Reading a nanobody interface with a DUF2794 protein

The target is a DUF2794 domain-containing protein from Pseudomonadota, and the sequence here may be just one domain of it. The site spans a helix face, neighboring strands and parts of the N-terminal region.

Target sequence: MSLSEDTDPSEQRAAARPAASNAQLSRVTFNRLELHRILNLYGRMVAEGEWRDYAIDFLRDRAVFSVFRRASEVPIYRIEKDPRLARKQGMYSVISATGLILRRGHELERVLLVIDRKLAVV

Starting nanobody (VHH): EVQLVESGGGLVQPGGSLRLSCAASGFDIDDYIMSWVRQAPGKGLEWIGRIFLEGITYYNPSLKSLVTISRDNSKNTLYLQMNSLRAEDTATYYCARHALTNPRMDYWGQGTTVTVSS

Computed backbone of the complex, before any changes:
């Protein structure tokens, strides 16, 4: 039964992620293709009951997609894009709740497999 | 400006079927997570289901056998197919768009009313 989830996620995330200000000049963002891949993974994990909420932060040096099992918890994963690492070990990473880098690489879809292989197919 | 306009509601007999439409303007429907939500008279909001950017759907488990969400990107229109309708499905049905940076619903339609009565 998921009725309360429909109204709760929007209420809880509005306070946690303020709207990006126009003063965020030169911020790192996820592009359309990256968002599609991340949000489709999010959709599969929500359907399986593993994830409930997310927030995206556009920072000066990176973009961070934070994932929550429950709105009141710390993120269980962070998916980061850091362009400074594009010519090194790769600009995409998945980071655990404890801060451990679970995977880093140049291709987002391959980096996301560290999550997909644990919980879901596709 | 972002607008969502639902249509297709009306009176239907128990056991019948109905397809609701939600015409979107001001944005491309395949760039956002979209939901259908309903509100029975005197009751709270009940989430029906959600369609993700590349078309994967996720439904309220209590309704999943009765509903199908689809969309037609060329018409920028979201659909809710409902089957085997019962009196308890009488409600105002809304479509809603989710924000990109968090899963809150930031735009809602005016709703279309479905009445299931013999």
């Amino acid at each position: 039964m998921s009725l309360s989830e429909d109204t709760d996620p929007s209420e809880q995330r509005a306070a946690a992620r303020p709207a990006a200000s126009n003063a965020q000049l030169s911020r790192v963002t996820f592009n359309r293709l990256e968002l599609h891949r991340i949000l489709n993974l999010y959709g599969r994990m929500v359907a399986e009951g593993e994830w409930r909420d997310y927030a995206i932060d556009f920072l000066r040096d990176r973009a961070v997609f934070s994932v929550f099992r429950r709105a009141s918890e710390v993120p269980i994963y962070r998916i980061e894009k850091d362009p400074r690492l594009a010519r090194k070990q790769g600009m995409y990473s998945v980071i655990s709740a404890t801060g451990l880098i679970l995977r880093r690489g140049h291709e987002l879809e391959r980096v996301l497999l560290v999550i997909d292989r644990k919980l879901a197919v596709v | 400006e972002v607008q969502l306009v639902e249509s297709g509601g009306g009176l239907v007999q128990p056991g019948g079927s109905l397809r609701l439409s939600c015409a979107a303007s001001g944005f491309d429907i395949d760039d956002y997570i979209m939901s259908w939500v309903r509100q029975a008279p005197g009751k709270g909001l009940e989430w029906i289901g959600r369609i993700f950017l590349e078309g994967i759907t996720y439904y309220n488990p209590s309704l999943k056998s009765l509903v199908t969400i689809s969309r037609d990107n060329s018409k920028n229109t979201l659909y809710l197919q409902m089957n085997s309708l019962r009196a308890e499905d009488t409600a105002t049905y809304y479509c809603a768009r989710h924000a990109l940076t968090n899963p809150r619903m930031d735009y809602w339609g005016q709703g279309t009313t479905v009445t299931v009565s013999s």

Every statement about binding rests on calculations made from predicted structures, with nothing measured. Residues are numbered sequentially along each chain, without an antibody scheme. Each trial modifies the baseline, the best design so far, and its substitutions carry forward only if they improve on it.

Trial 1. What happens with N102S, in the binder's CDR3 loop?

Result: The modelled interaction gets weaker. Binder Asn102 has a backbone hydrogen bond with target Tyr54, whereas the serine variant cannot be placed reliably. Asparagine may help support the local loop geometry.

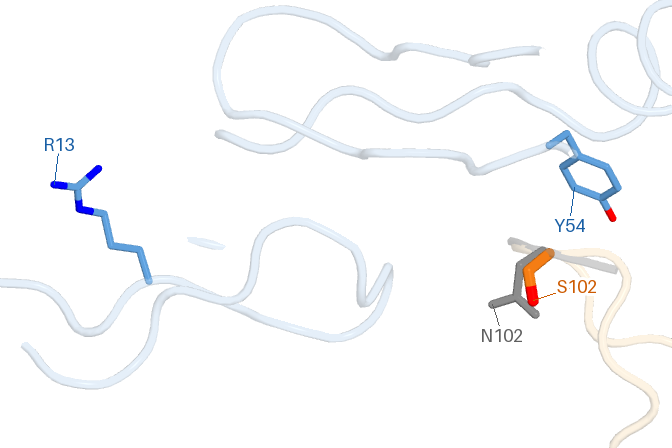
N102S is shown near target Arg13 and Tyr54, with the old side chain gray, the new one orange and target residues blue. Only one of the repeated predictions is pictured each time, with dashes for its possible hydrogen bonds; the text goes by what most predictions agree on, which may be fewer bonds.

Trial 2. How do L53D and Y58F in CDR2 fare alongside T101N in CDR3?

Result: The calculation strongly disfavors them. Binder Leu53 originally rests against target His36 and Leu39, and binder Tyr58 against target Val46 and Ala47. Binder Thr101 pairs backbones with target Ile56 and touches target Phe58. The variant has no dependable binding arrangement, and no single substitution can be blamed.

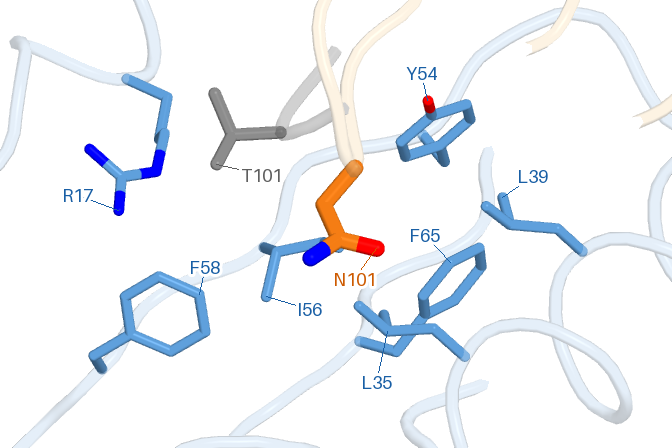
T101N is overlaid on the baseline pose near target Tyr54, Ile56 and Phe58.

Trial 3. What does Y58F do alone?

Result: It is predicted to be harmful. Phenylalanine keeps the ring that meets target Val46 and Ala47, yet the binder's placement becomes uncertain. The missing hydroxyl appears to matter, though the contacts do not show why.

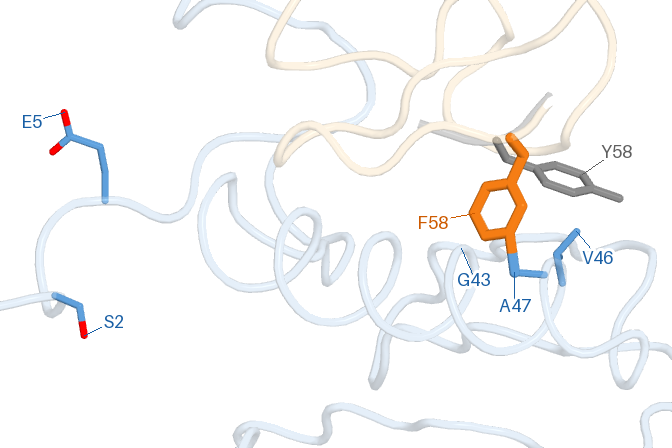
Y58F appears beside target Val46 and Ala47.

Trial 4. What follows from I29F in CDR1 with E54G and Y58K in CDR2?

Result: Predicted affinity rises, and this becomes the baseline. Binder position 29 has no steady target contact before or after. Gly54 keeps the backbone hydrogen bond to target Asn40 but gives up glutamate's packing and additional hydrogen bond. Lys58 touches target Val46 but not Ala47. The binder also shifts, bringing its Trp47 against target Thr7. The credit belongs to the combination.

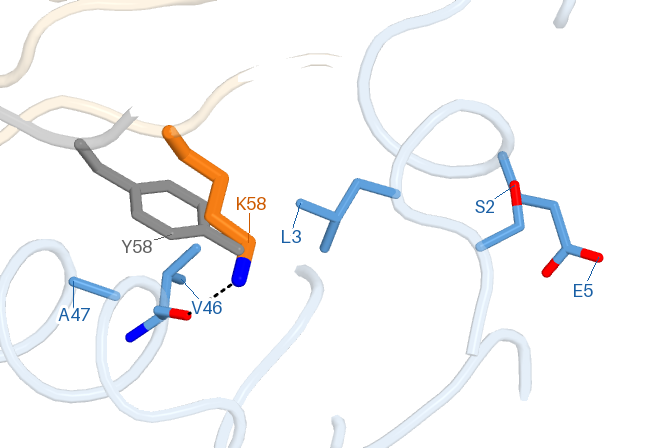
Y58K is drawn with target Glu5, Val46 and Ala47.

Trial 5. How does the binder respond to L53T?

Result: Predicted affinity falls sharply. Leucine lies against His36 and Leu39 on the target helix, while the threonine variant finds no convincing fit. A shorter, more polar side chain probably covers this patch poorly.

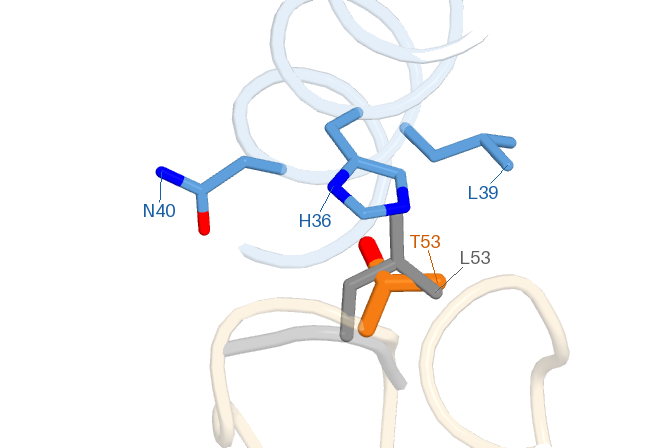
L53T is shown with target His36, Leu39 and Asn40.

Trial 6. What about L53V, G54S and K58R together?

Result: The modelled interaction gets much weaker. In the baseline, these CDR2 positions meet target His36 and Leu39, Asn40, and Val46, respectively. The variant's contacts cannot be assigned with confidence. Valine is nonpolar but may lack leucine's reach, although its effect is not isolated here.

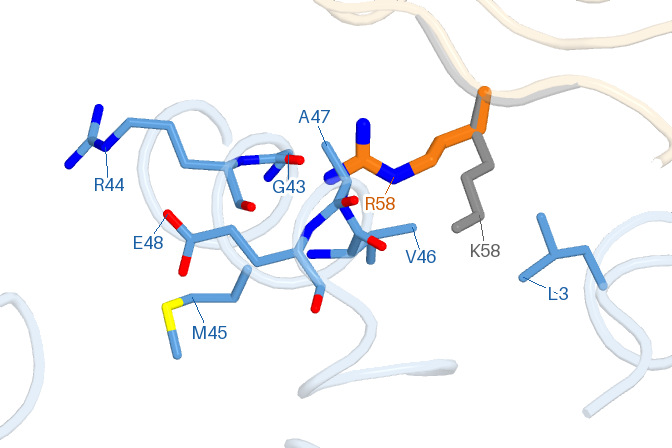
K58R is overlaid on the baseline pose near target Val46, Ala47 and Glu48.

Trial 7. What comes of F52I in CDR2?

Result: It is predicted to be very harmful. Binder Phe52 covers target Tyr42, Gly43 and Val46, and with isoleucine no reliable arrangement emerges. Glycine leaves an open patch on the helix, which a flat ring plausibly covers better than a branched chain.

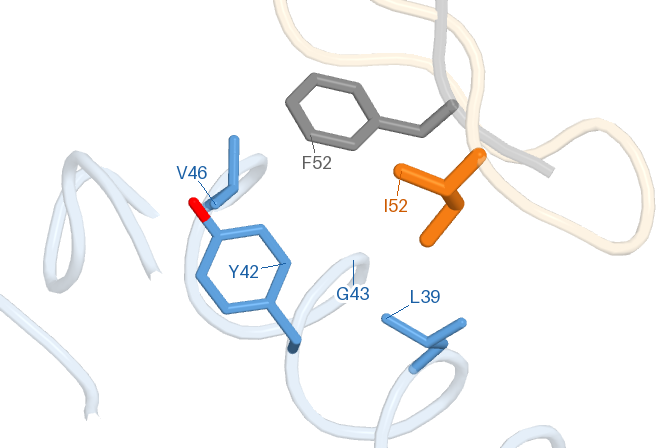
F52I appears with target Tyr42, Gly43 and Val46.

Trial 8. How do F52W, Y59I and T101I behave as a group?

Result: They are heavily disfavored by the calculation. They alter binder Phe52 at the target helix, Thr101 at the target strand, and Tyr59, which has no steady contact. The complex becomes uncertain. Tryptophan might be too bulky, but either companion could also be responsible.

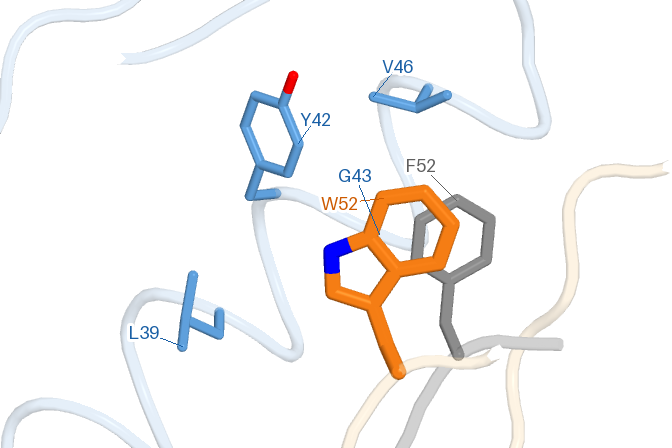
F52W is drawn beside target Leu39, Tyr42, Gly43 and Val46.

Trial 9. What is the effect of I56H in the binder's CDR2?

Result: Predicted affinity drops steeply. Binder Ile56 nestles against target Gly43 and Arg44, while the histidine variant has no trustworthy placement. Arginine has a hydrocarbon stem, which may suit isoleucine better than a polar ring.

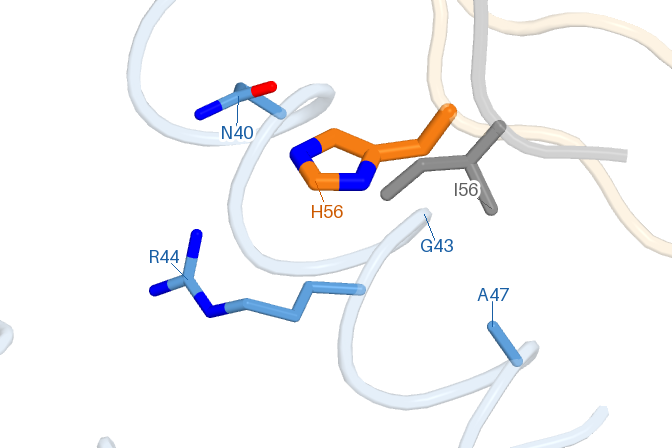
Binder I56H is shown near target Gly43 and Arg44.

Trial 10. What happens when CDR3 receives P103I?

Result: It is predicted to be harmless but brings no clear gain, so the baseline keeps proline. Isoleucine retains the contacts with target Asp53 and Tyr54 and adds Tyr42. As the binder shifts, its Leu100 reaches target Leu35 and its Trp47 leaves target Thr7. These changes may offset each other.

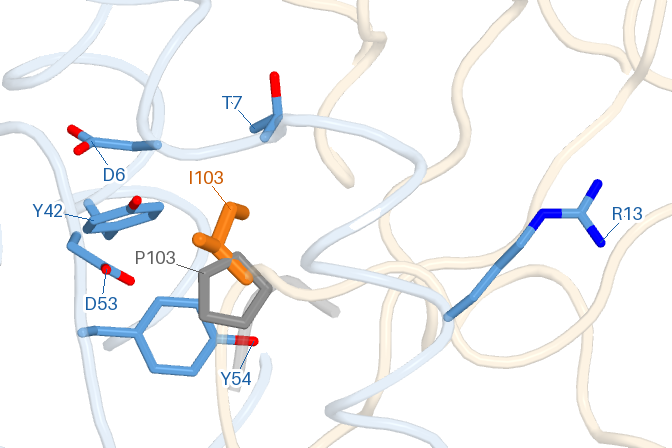
P103I appears with target Tyr42, Asp53 and Tyr54.

Trial 11. How does G54D fare in CDR2?

Result: The modelled interaction gets stronger, and Asp54 joins the baseline. Glycine's backbone hydrogen bond to target Asn40 gives way to packing against that residue, and a shift brings binder Trp47 onto target Asp8. The added contact may explain the gain. Nearby target Arg44 could also suit a negative charge, though no salt bridge is seen.

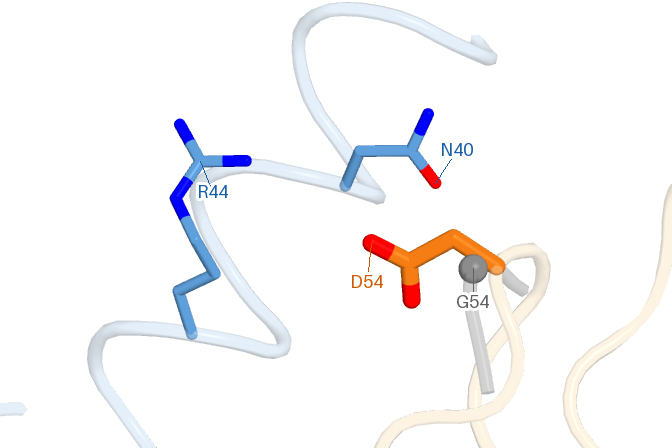
G54D is drawn with target Asn40 and Arg44.

Trial 12. What do T57A, K58Y and N102S do together?

Result: The combination is predicted to be very harmful. Binder Thr57 only grazes target Ala47, binder Lys58 meets target Val46, and binder Asn102 now just brushes target Ala14 and Tyr54. The variant cannot be positioned confidently. N102S is disfavored alone in trial 1, but its share here is unknown.

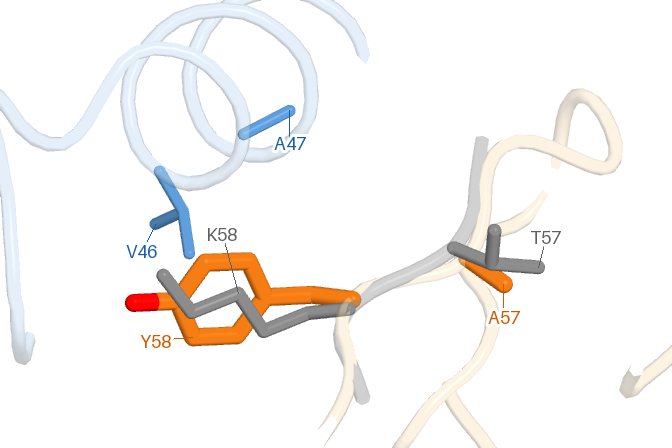
K58Y and T57A are shown beside target Val46 and Ala47.

Trial 13. What about K58N by itself?

Result: Predicted affinity falls a long way. Asparagine still touches target Val46, but binder Ile33 loses target Tyr42 and binder Ile56 loses target Gly43. Lysine may therefore help seat the surrounding surface against the helix.

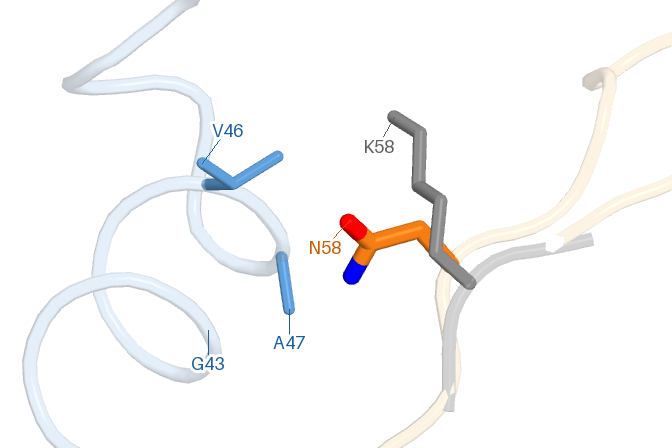
K58N appears near target Gly43, Val46 and Ala47.

Trial 14. What follows from D31L in CDR1?

Result: It is predicted to be helpful and enters the baseline. Binder Asp31 lies against target Arg32, forms a salt bridge with it and hydrogen-bonds to target His36. Leucine keeps only the packing, while binder Asp28 gains a salt bridge to Arg32. Binder Ile56 loses its contact with target Gly43. Plausibly, leucine covers the arginine's stem while neighboring aspartates satisfy its charge.

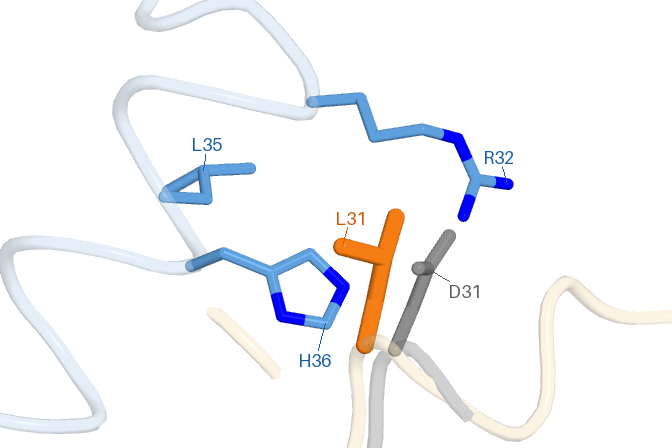
D31L is drawn with target Arg32, Leu35 and His36.

Trial 15. How does L53N compare with the baseline?

Result: The calculation strongly disfavors it. Asparagine trades leucine's packing against target His36 and Leu39 for a hydrogen bond to target Asn40, and binder Leu100 loses target Leu35. The new polar bond apparently cannot repay the lost packing.

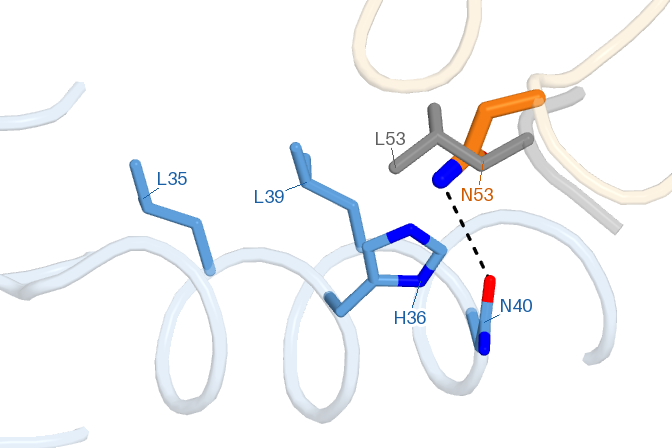
L53N is shown with target Leu35, His36, Leu39 and Asn40.

Trial 16. What does A99L do in CDR3?

Result: Predicted affinity is essentially unchanged, and alanine stays. Both residues make a backbone hydrogen bond to target Tyr54, and the larger side chain adds no contact, which probably explains the tie.

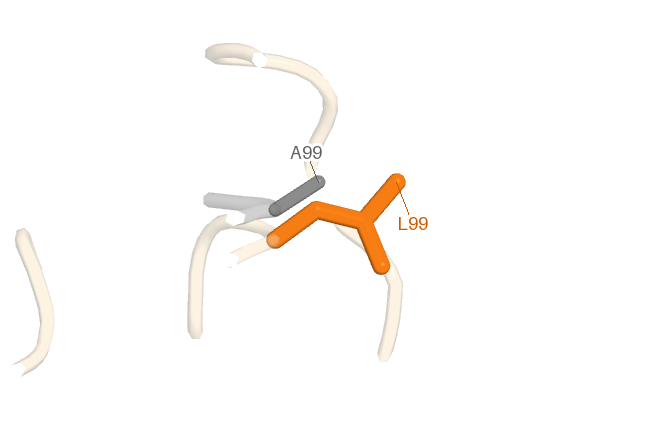
A99L is shown with no target residue close enough to draw.

The best design overall comes from trial 14. It carries I29F, D31L, E54D and Y58K relative to the start, with a confidently modelled interface and a much stronger predicted interaction.

Final sequence: EVQLVESGGGLVQPGGSLRLSCAASGFDFDLYIMSWVRQAPGKGLEWIGRIFLDGITKYNPSLKSLVTISRDNSKNTLYLQMNSLRAEDTATYYCARHALTNPRMDYWGQGTTVTVSS

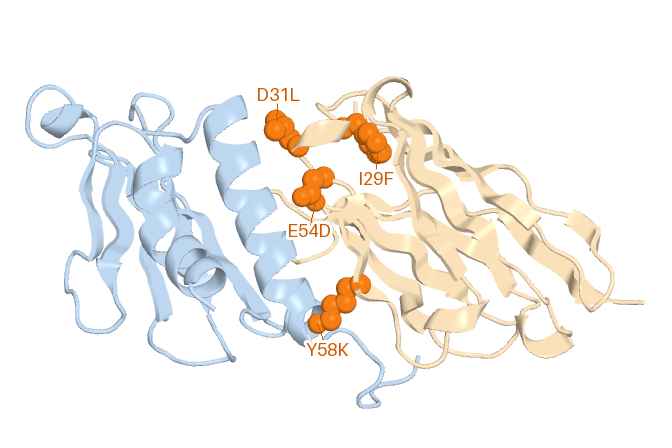
The final complex shows the target in pale blue and the binder in pale orange, with side chains that differ from the start as orange spheres.

Against the target helix, the predictions favor a nonpolar CDR2 surface: Phe52 over target Tyr42, Gly43 and Val46, Leu53 against target His36 and Leu39, and Ile56 against target Arg44. Beside these, they prefer aspartate to glycine at binder position 54, next to target Asn40, and lysine to asparagine at position 58, next to target Val46. Around target Arg32, they favor packing from binder Leu31 with charge pairing from binder Asp28 and Asp30.

At the target strand, the favored design uses CDR3 backbone hydrogen bonds: binder Ala99, Leu100 and Asn102 engage target Tyr54, and binder Thr101 pairs with target Ile56. Larger nonpolar residues at binder positions 99 and 103 are tolerated without predicted benefit. The calculations argue against shorter or polar residues at binder position 53, isoleucine in place of the ring at 52, histidine at 56 and serine at 102.